Reshaping a minibinder against a Thermofilaceae globin-sensor protein

The surface our binder covers is almost entirely helical, a stretch of nonpolar side chains interspersed with serines, threonines and charged residues, many of them glutamates. It belongs to a globin-sensor domain-containing protein from Thermofilaceae. The binder has 64 residues and lays two helices against it.

The target sequence, possibly one domain of the protein: MQEEILAEVVREGEVAFRLLGLTSSEVGRLQSLAPSILEREEEIVSSTLEAIKKMPETSSILQDESAELGLRMVLESLLTFLFMGDYGREHAETAFRAGLAFIQLGLSEGILVGSVGHLVGEAARFLDSPTDVPALVKAAYWNLAVVLHAYQHLRMFIIREAAGISGKVLDRLVKLYTAQVLEKMGVKIHS

The starting binder: MAKYFKRRAKKREELIELYEKSKDDKEYSELLEFFINFELYVEAYFEKKYNKRKKKKKKKKKKE

Backbone model:
Amino acid sequence: MQEEILAEVVREGEVAFRLLGLTSSEVGRLQSLAPSILEREEEIVSSTLEAIKKMPETSSILQDESAELGLRMVLESLLTFLFMGDYGREHAETAFRAGLAFIQLGLSEGILVGSVGHLVGEAARFLDSPTDVPALVKAAYWNLAVVLHAYQHLRMFIIREAAGISGKVLDRLVKLYTAQVLEKMGVKIHS
Amino acid sequence: MAKYFKRRAKKREELIELYEKSKDDKEYSELLEFFINFELYVEAYFEKKYNKRKKKKKKKKKKE
Repeated sequence: MQEEILAEVVREGEVAFRLLGLTSSEVGRLQSLAPSILEREEEIVSSTLEAIKKMPETSSILQDESAELGLRMVLESLLTFLFMGDYGREHAETAFRAGLAFIQLGLSEGILVGSVGHLVGEAARFLDSPTDVPALVKAAYWNLAVVLHAYQHLRMFIIREAAGISGKVLDRLVKLYTAQVLEKMGVKIHS
Repeated sequence: MAKYFKRRAKKREELIELYEKSKDDKEYSELLEFFINFELYVEAYFEKKYNKRKKKKKKKKKKE
């Protein structure tokens, strides 16, 4: 069961990698920037953490000292993935665990996406050249594709366990109800 | 990069300290344990990559 989940995560990472077109040269360039960016880690991460803490959706969650420390460490990890990642199996598995960490904190996908975007914006201020920005954007979206899979997995796991159905049956039901949802929204499925 | 790993290790030690003090509070200690394990997994991944690069540089220097 755990191996099936990790295989899905790795496959999702491979799909995203191919579409994004992140080259080995771009990966190497980001890795060469890591020492200088990570010297600014506390500034970048604290700025993002403070932005998250100001949101009404998160303020009660993050009043706990352990939750704040945990979030800080996850944000540090995400920043490090952007620059030190190799986009292989272990990277995808490790990034997936960052998604599980956000879920454990009770933080939404929207907060996660916004957090990565905020980290990217802050880190971009310290790049050597604007030509490094495309590589950083690709790195961000690759990591998001993997990290967001944690939310999909949790929902699928709960539904499968509660309903006692296979993943393939669930996939069929999702397609069926997508058509129903579109009809309820006033979209006619006919061409 | 050595400074980076020292900083992460220090934060991990803070988590372990909080965990040891809080074993009686099940919810709090479970949250801390989760993040201790998360940190250990992440650190092992990045240390492997960093150590591989150091080995590669040493080999190149020896050859010269």

All structures and binding effects here are model predictions, and experiments might show something different. Each mutant is built on the best design so far, the working design, and compared with it. Replacements are always in the binder.

Mutant 1. We begin on the second helix with Y45→V. The tyrosine hydrogen-bonds to target D86 and rests against E90 and H91. This mutant is predicted to be far better able to bind, and it becomes the working design. Valine touches only target E90, while binder F5 gains contact with target M84. The shrunken contacts at 45 don't explain the gain; perhaps the bulky ring keeps the rest of the binder from seating well.

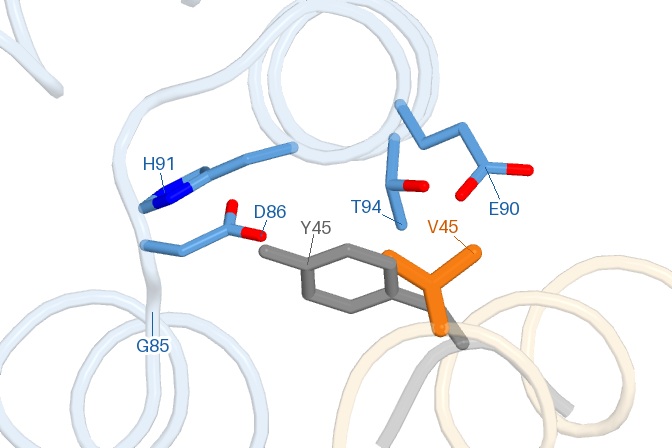
Y45→V, with the old side chain gray, the new one orange, and target residues including D86, E90 and H91 blue. Here and below, any dashes link polar atoms that lie close in one sampled model; the discussion ignores those that don't recur across predictions.

Mutant 2. Next come L18→F on the first helix and Y28→L on the second. L18 only grazes target E65 and L69, and Y28 lies against target S66. Modelled in the complex, this is seemingly a stronger binder, so both replacements carry forward. F18 settles against target E65, S66 and L69, and L28 meets target D64. The ring plausibly fills space that leucine could not, though either replacement could be responsible.

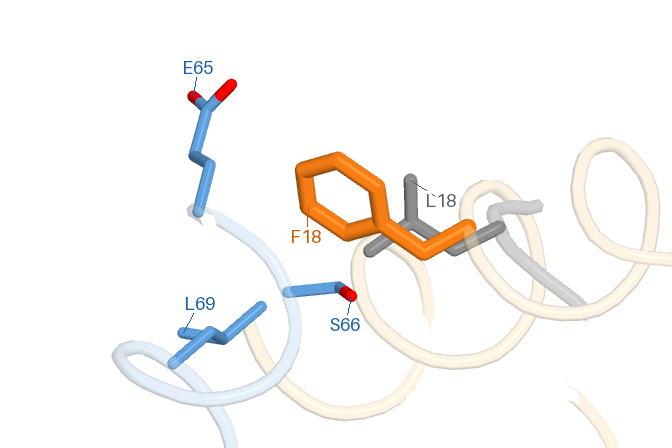
L18→F beside target E65, S66 and L69.

Mutant 3. Now take V42→A with V45→Y, both on the second helix. V42 sits against target S77 and F81, and V45 against target E90. Predicted binding deteriorates, and the working design stands. Alanine hardly reaches target S77 and T94, while tyrosine hydrogen-bonds to target D86 and contacts F81, E90 and H91. A gap at 42, crowding at 45, or both could be the cause.

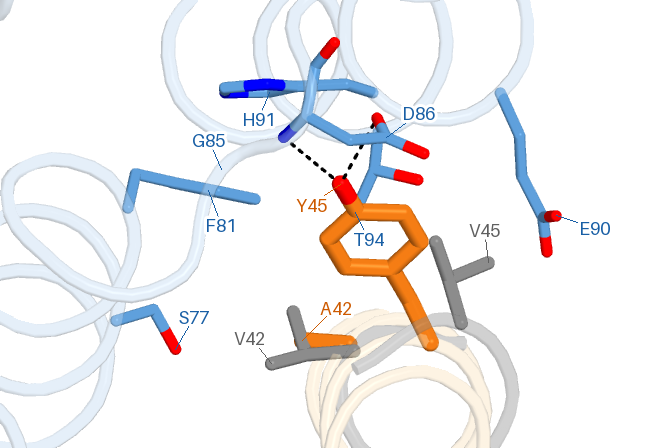
V42→A and V45→Y near target S77, F81, D86, E90 and H91.

Mutant 4. Here V45→Y comes alone, replacing the valine that touches target E90. The computed complex is less stable, so valine stays. Tyrosine again hydrogen-bonds to target D86 and reaches F81 and H91, but on the other helix, binder R8 loses its hydrogen bond to the backbone of target M73. Accommodating the ring may cost more elsewhere than it earns locally.

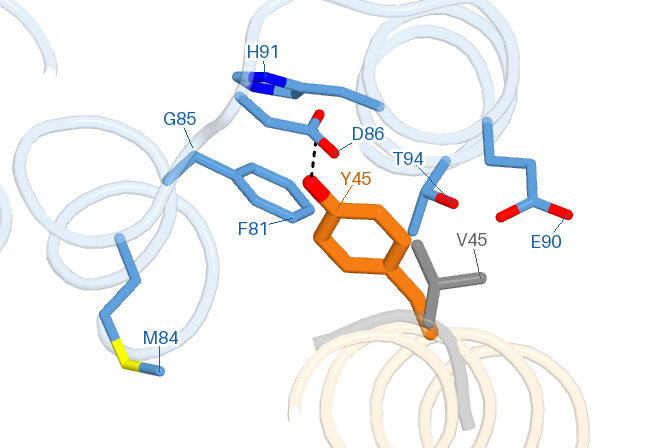
V45→Y among target F81, D86, E90 and H91.

Mutant 5. This one pairs K3→A on the first helix with K49→Q on the second. K3 has no lasting contact with the target, and K49 forms a salt bridge with target E90. The modelled complex suggests looser binding, and neither replacement is kept. A3 remains out of contact, while Q49 hydrogen-bonds to target D86. Giving up a positive charge beside acidic residues is a likely cost, although it is not tested alone.

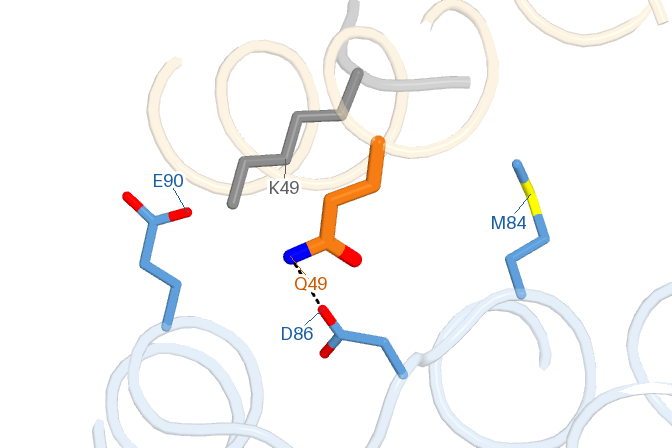
K49→Q near target M84, D86 and E90.

Mutant 6. Consider F5→W on the first helix with L32→M on the second. F5 leans on target M84, and L32 on target S66. In the prediction, the pair appears to compromise binding severely, and it is dropped. Both new side chains keep the same partners, so their contacts don't explain it. Binder Y4 and R8 lose hydrogen bonds to the target backbone, which may reflect a shift in the first helix.

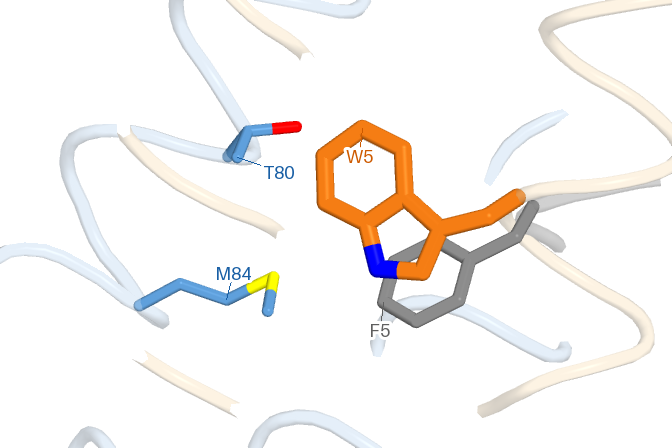
F5→W beside target T80 and M84.

Mutant 7. We turn to F35→L on the second helix, where the ring contacts target G70, V74, A101 and L105. The replacement is expected to leave the binder better able to bind, and it joins the working design. Leucine retains only target L105, while binder R12 picks up target M73. Perhaps a smaller nonpolar side chain sits more comfortably between these target helices, though the contacts alone don't show why.

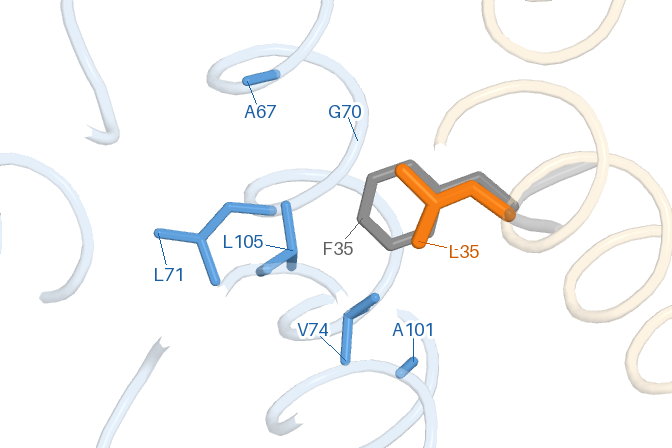
F35→L among target G70, V74, A101 and L105.

Mutant 8. With L35 in place, V45→Y again replaces the valine next to target E90. The modelled mutant is seemingly a weaker binder and is set aside. The tyrosine's hydrogen bond to target D86 returns, but binder R12 lets go of target M73, and binder E39 loses its hydrogen bond to the backbone of target V74. Once more, the ring seems to unsettle distant contacts.

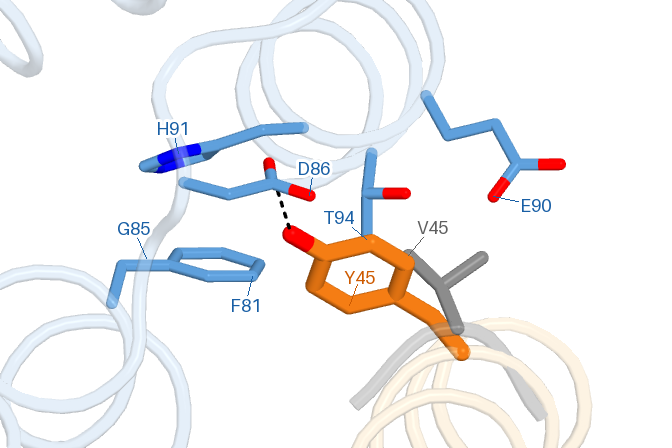
V45→Y with target F81, D86, E90 and H91.

Mutant 9. Next, V42→A comes with its neighbour E43→T. V42 rests on target S77 and F81, while E43 makes no consistent contact. Computed binding deteriorates, so we keep the working design. A42 only brushes target S77 and T94, and T43 stays off the target. Lost packing at 42 is a reasonable explanation, but threonine is also a poorer helix former than glutamate.

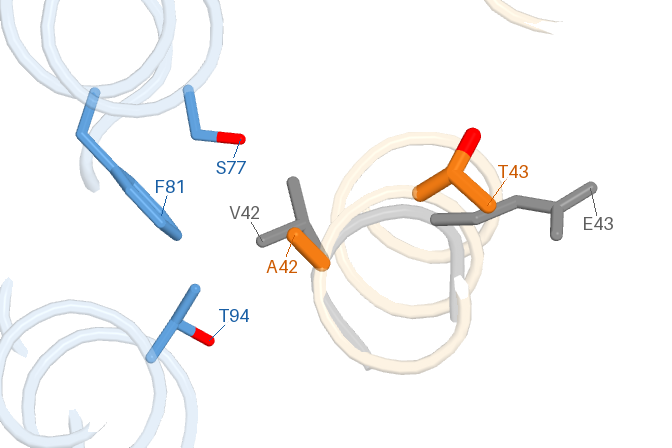
V42→A and E43→T with target S77, F81 and T94.

Mutant 10. Early in the second helix, we have L28→I and L31→I. L28 touches target D64, and L31 touches target Q104 and L105. The predicted complex is about equally stable, and the leucines stay. Both isoleucines reach target I61, with I28 keeping its old partner and I31 leaving its own. This looks like an even trade of packing.

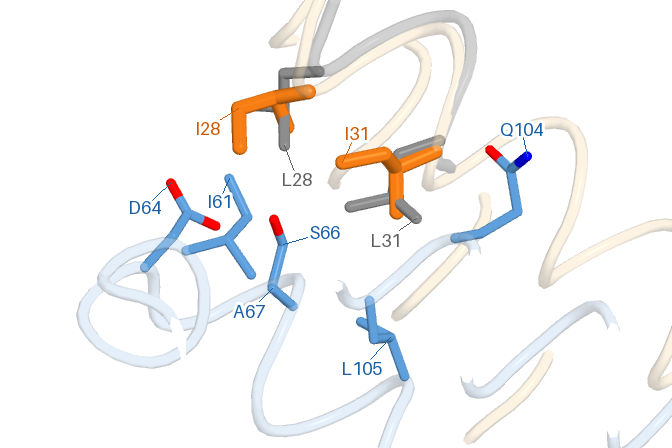
L28→I and L31→I near target I61, D64, Q104 and L105.

Mutant 11. Back on the first helix, F18→Y adds a hydroxyl to the ring lying against target E65, S66 and L69. The model suggests essentially unchanged binding, so phenylalanine remains. Tyrosine preserves those contacts and adds a hydrogen bond to target E65. That bond may merely repay the cost of taking polar groups out of water.

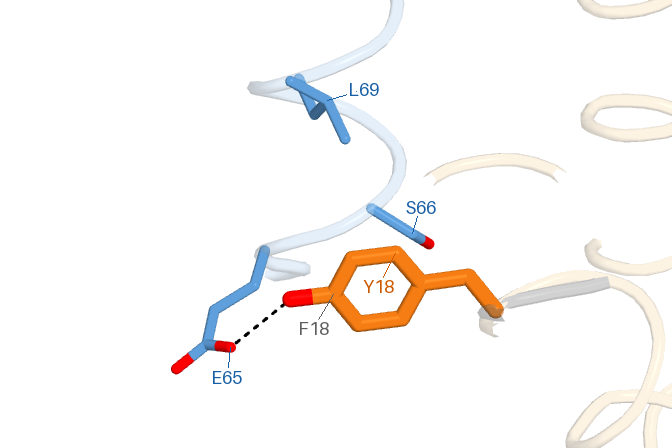
F18→Y beside target E65, S66 and L69.

Mutant 12. On the second helix, Y41→E replaces a tyrosine that hydrogen-bonds to target E93 and lies along T94 and R97. The replacement appears neutral in the prediction and is not adopted. Glutamate gives up target E93, but hydrogen-bonds to T94 and forms a salt bridge with R97. These polar interactions probably offset the lost ring.

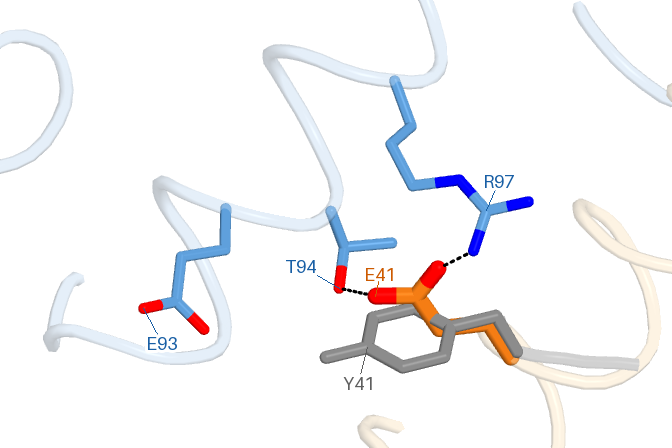
Y41→E with target E93, T94 and R97.

Mutant 13. At the same position, Y41→L puts an aliphatic side chain where tyrosine meets target E93, T94 and R97. This mutant is predicted to be about as able to bind, and tyrosine stays. Leucine rests on target T94 and R97 without the hydrogen bond to E93, suggesting that both that bond and the ring are dispensable.

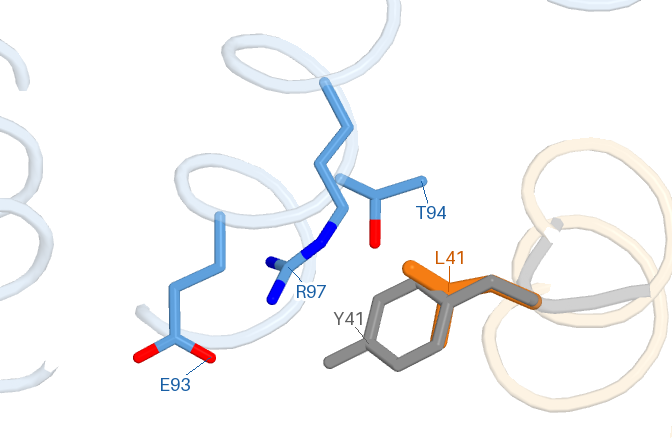
Y41→L with target E93, T94 and R97.

Mutant 14. Now Y41→E is combined with V45→Y. Y41 contacts target E93, T94 and R97, and V45 contacts target E90. As modelled, this is seemingly a weaker binder, and it is not kept. E41 forms its salt bridge with target R97, and Y45 its hydrogen bond with target D86, while binder R8 loses its bond to the backbone of target M73. Given mutants 8 and 12, the tyrosine at 45 is the likely cause.

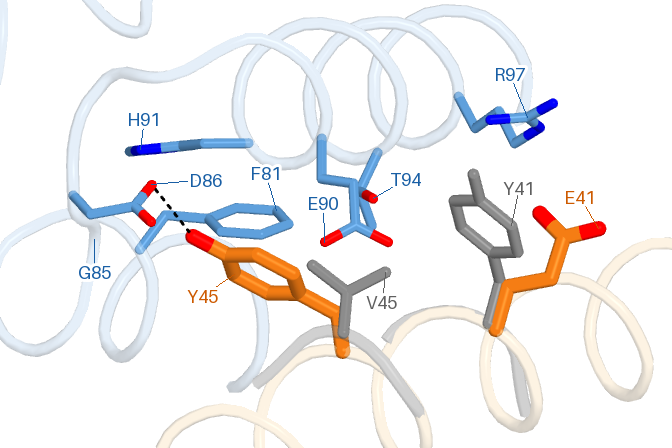
Y41→E and V45→Y among target F81, D86, E90, H91 and R97.

Mutant 15. Here Y41→E comes with K54→L, farther along the second helix. Y41 lies against target E93, T94 and R97, while K54 has no regular partner on the target. Predicted binding holds steady, and the working design is unchanged. E41 engages target T94 and R97 as it does alone, and L54 remains out of contact, which probably explains why it adds nothing.

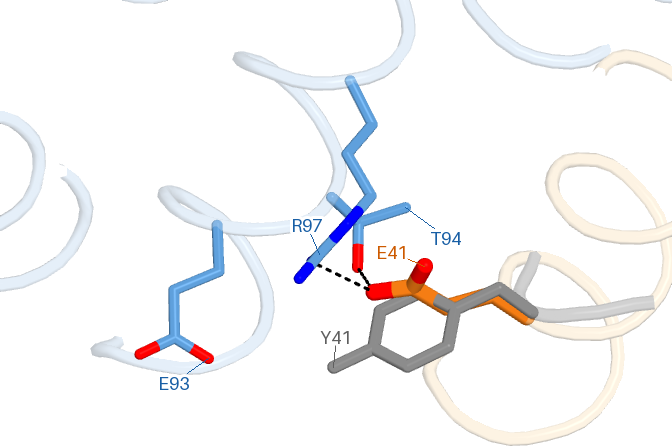
Y41→E beside target E93, T94 and R97.

The best design overall is therefore mutant 7, which carries L18→F, Y28→L, F35→L and Y45→V. It is predicted to bind far better than the start, and its interface is modelled with confidence.

Its sequence: MAKYFKRRAKKREELIEFYEKSKDDKELSELLEFLINFELYVEAVFEKKYNKRKKKKKKKKKKE

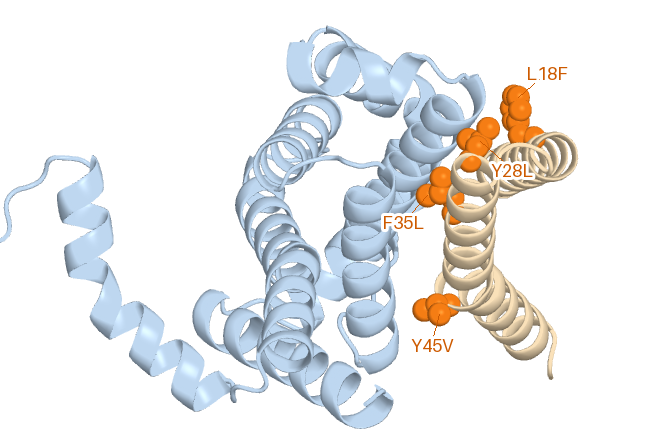
The whole final complex, with the target pale blue, the binder pale orange, and side chains that differ from the start as orange spheres.

So what does this target want? The predictions favor a largely nonpolar second helix with carefully sized side chains. The clearest preferences are valine over tyrosine at binder 45, beside target E90, and leucine over phenylalanine at 35, beside target L105. Paired replacements point less firmly to valine at 42, leucine at 28, lysine at 49 for its salt bridge with target E90, and an aromatic ring at 18. Position 41 accepts tyrosine, glutamate or leucine.

In the model, binder F34, F38 and F46 supply further packing, while binder R7, R8 and K11 pair with target glutamates, though none of these is varied.

The predictions argue against tyrosine at 45, against the pairs that shrink V42 or neutralize K49, and strongly against F5→W with L32→M. On this surface, they favor a side chain that suits the whole interface, even when it touches less of the target.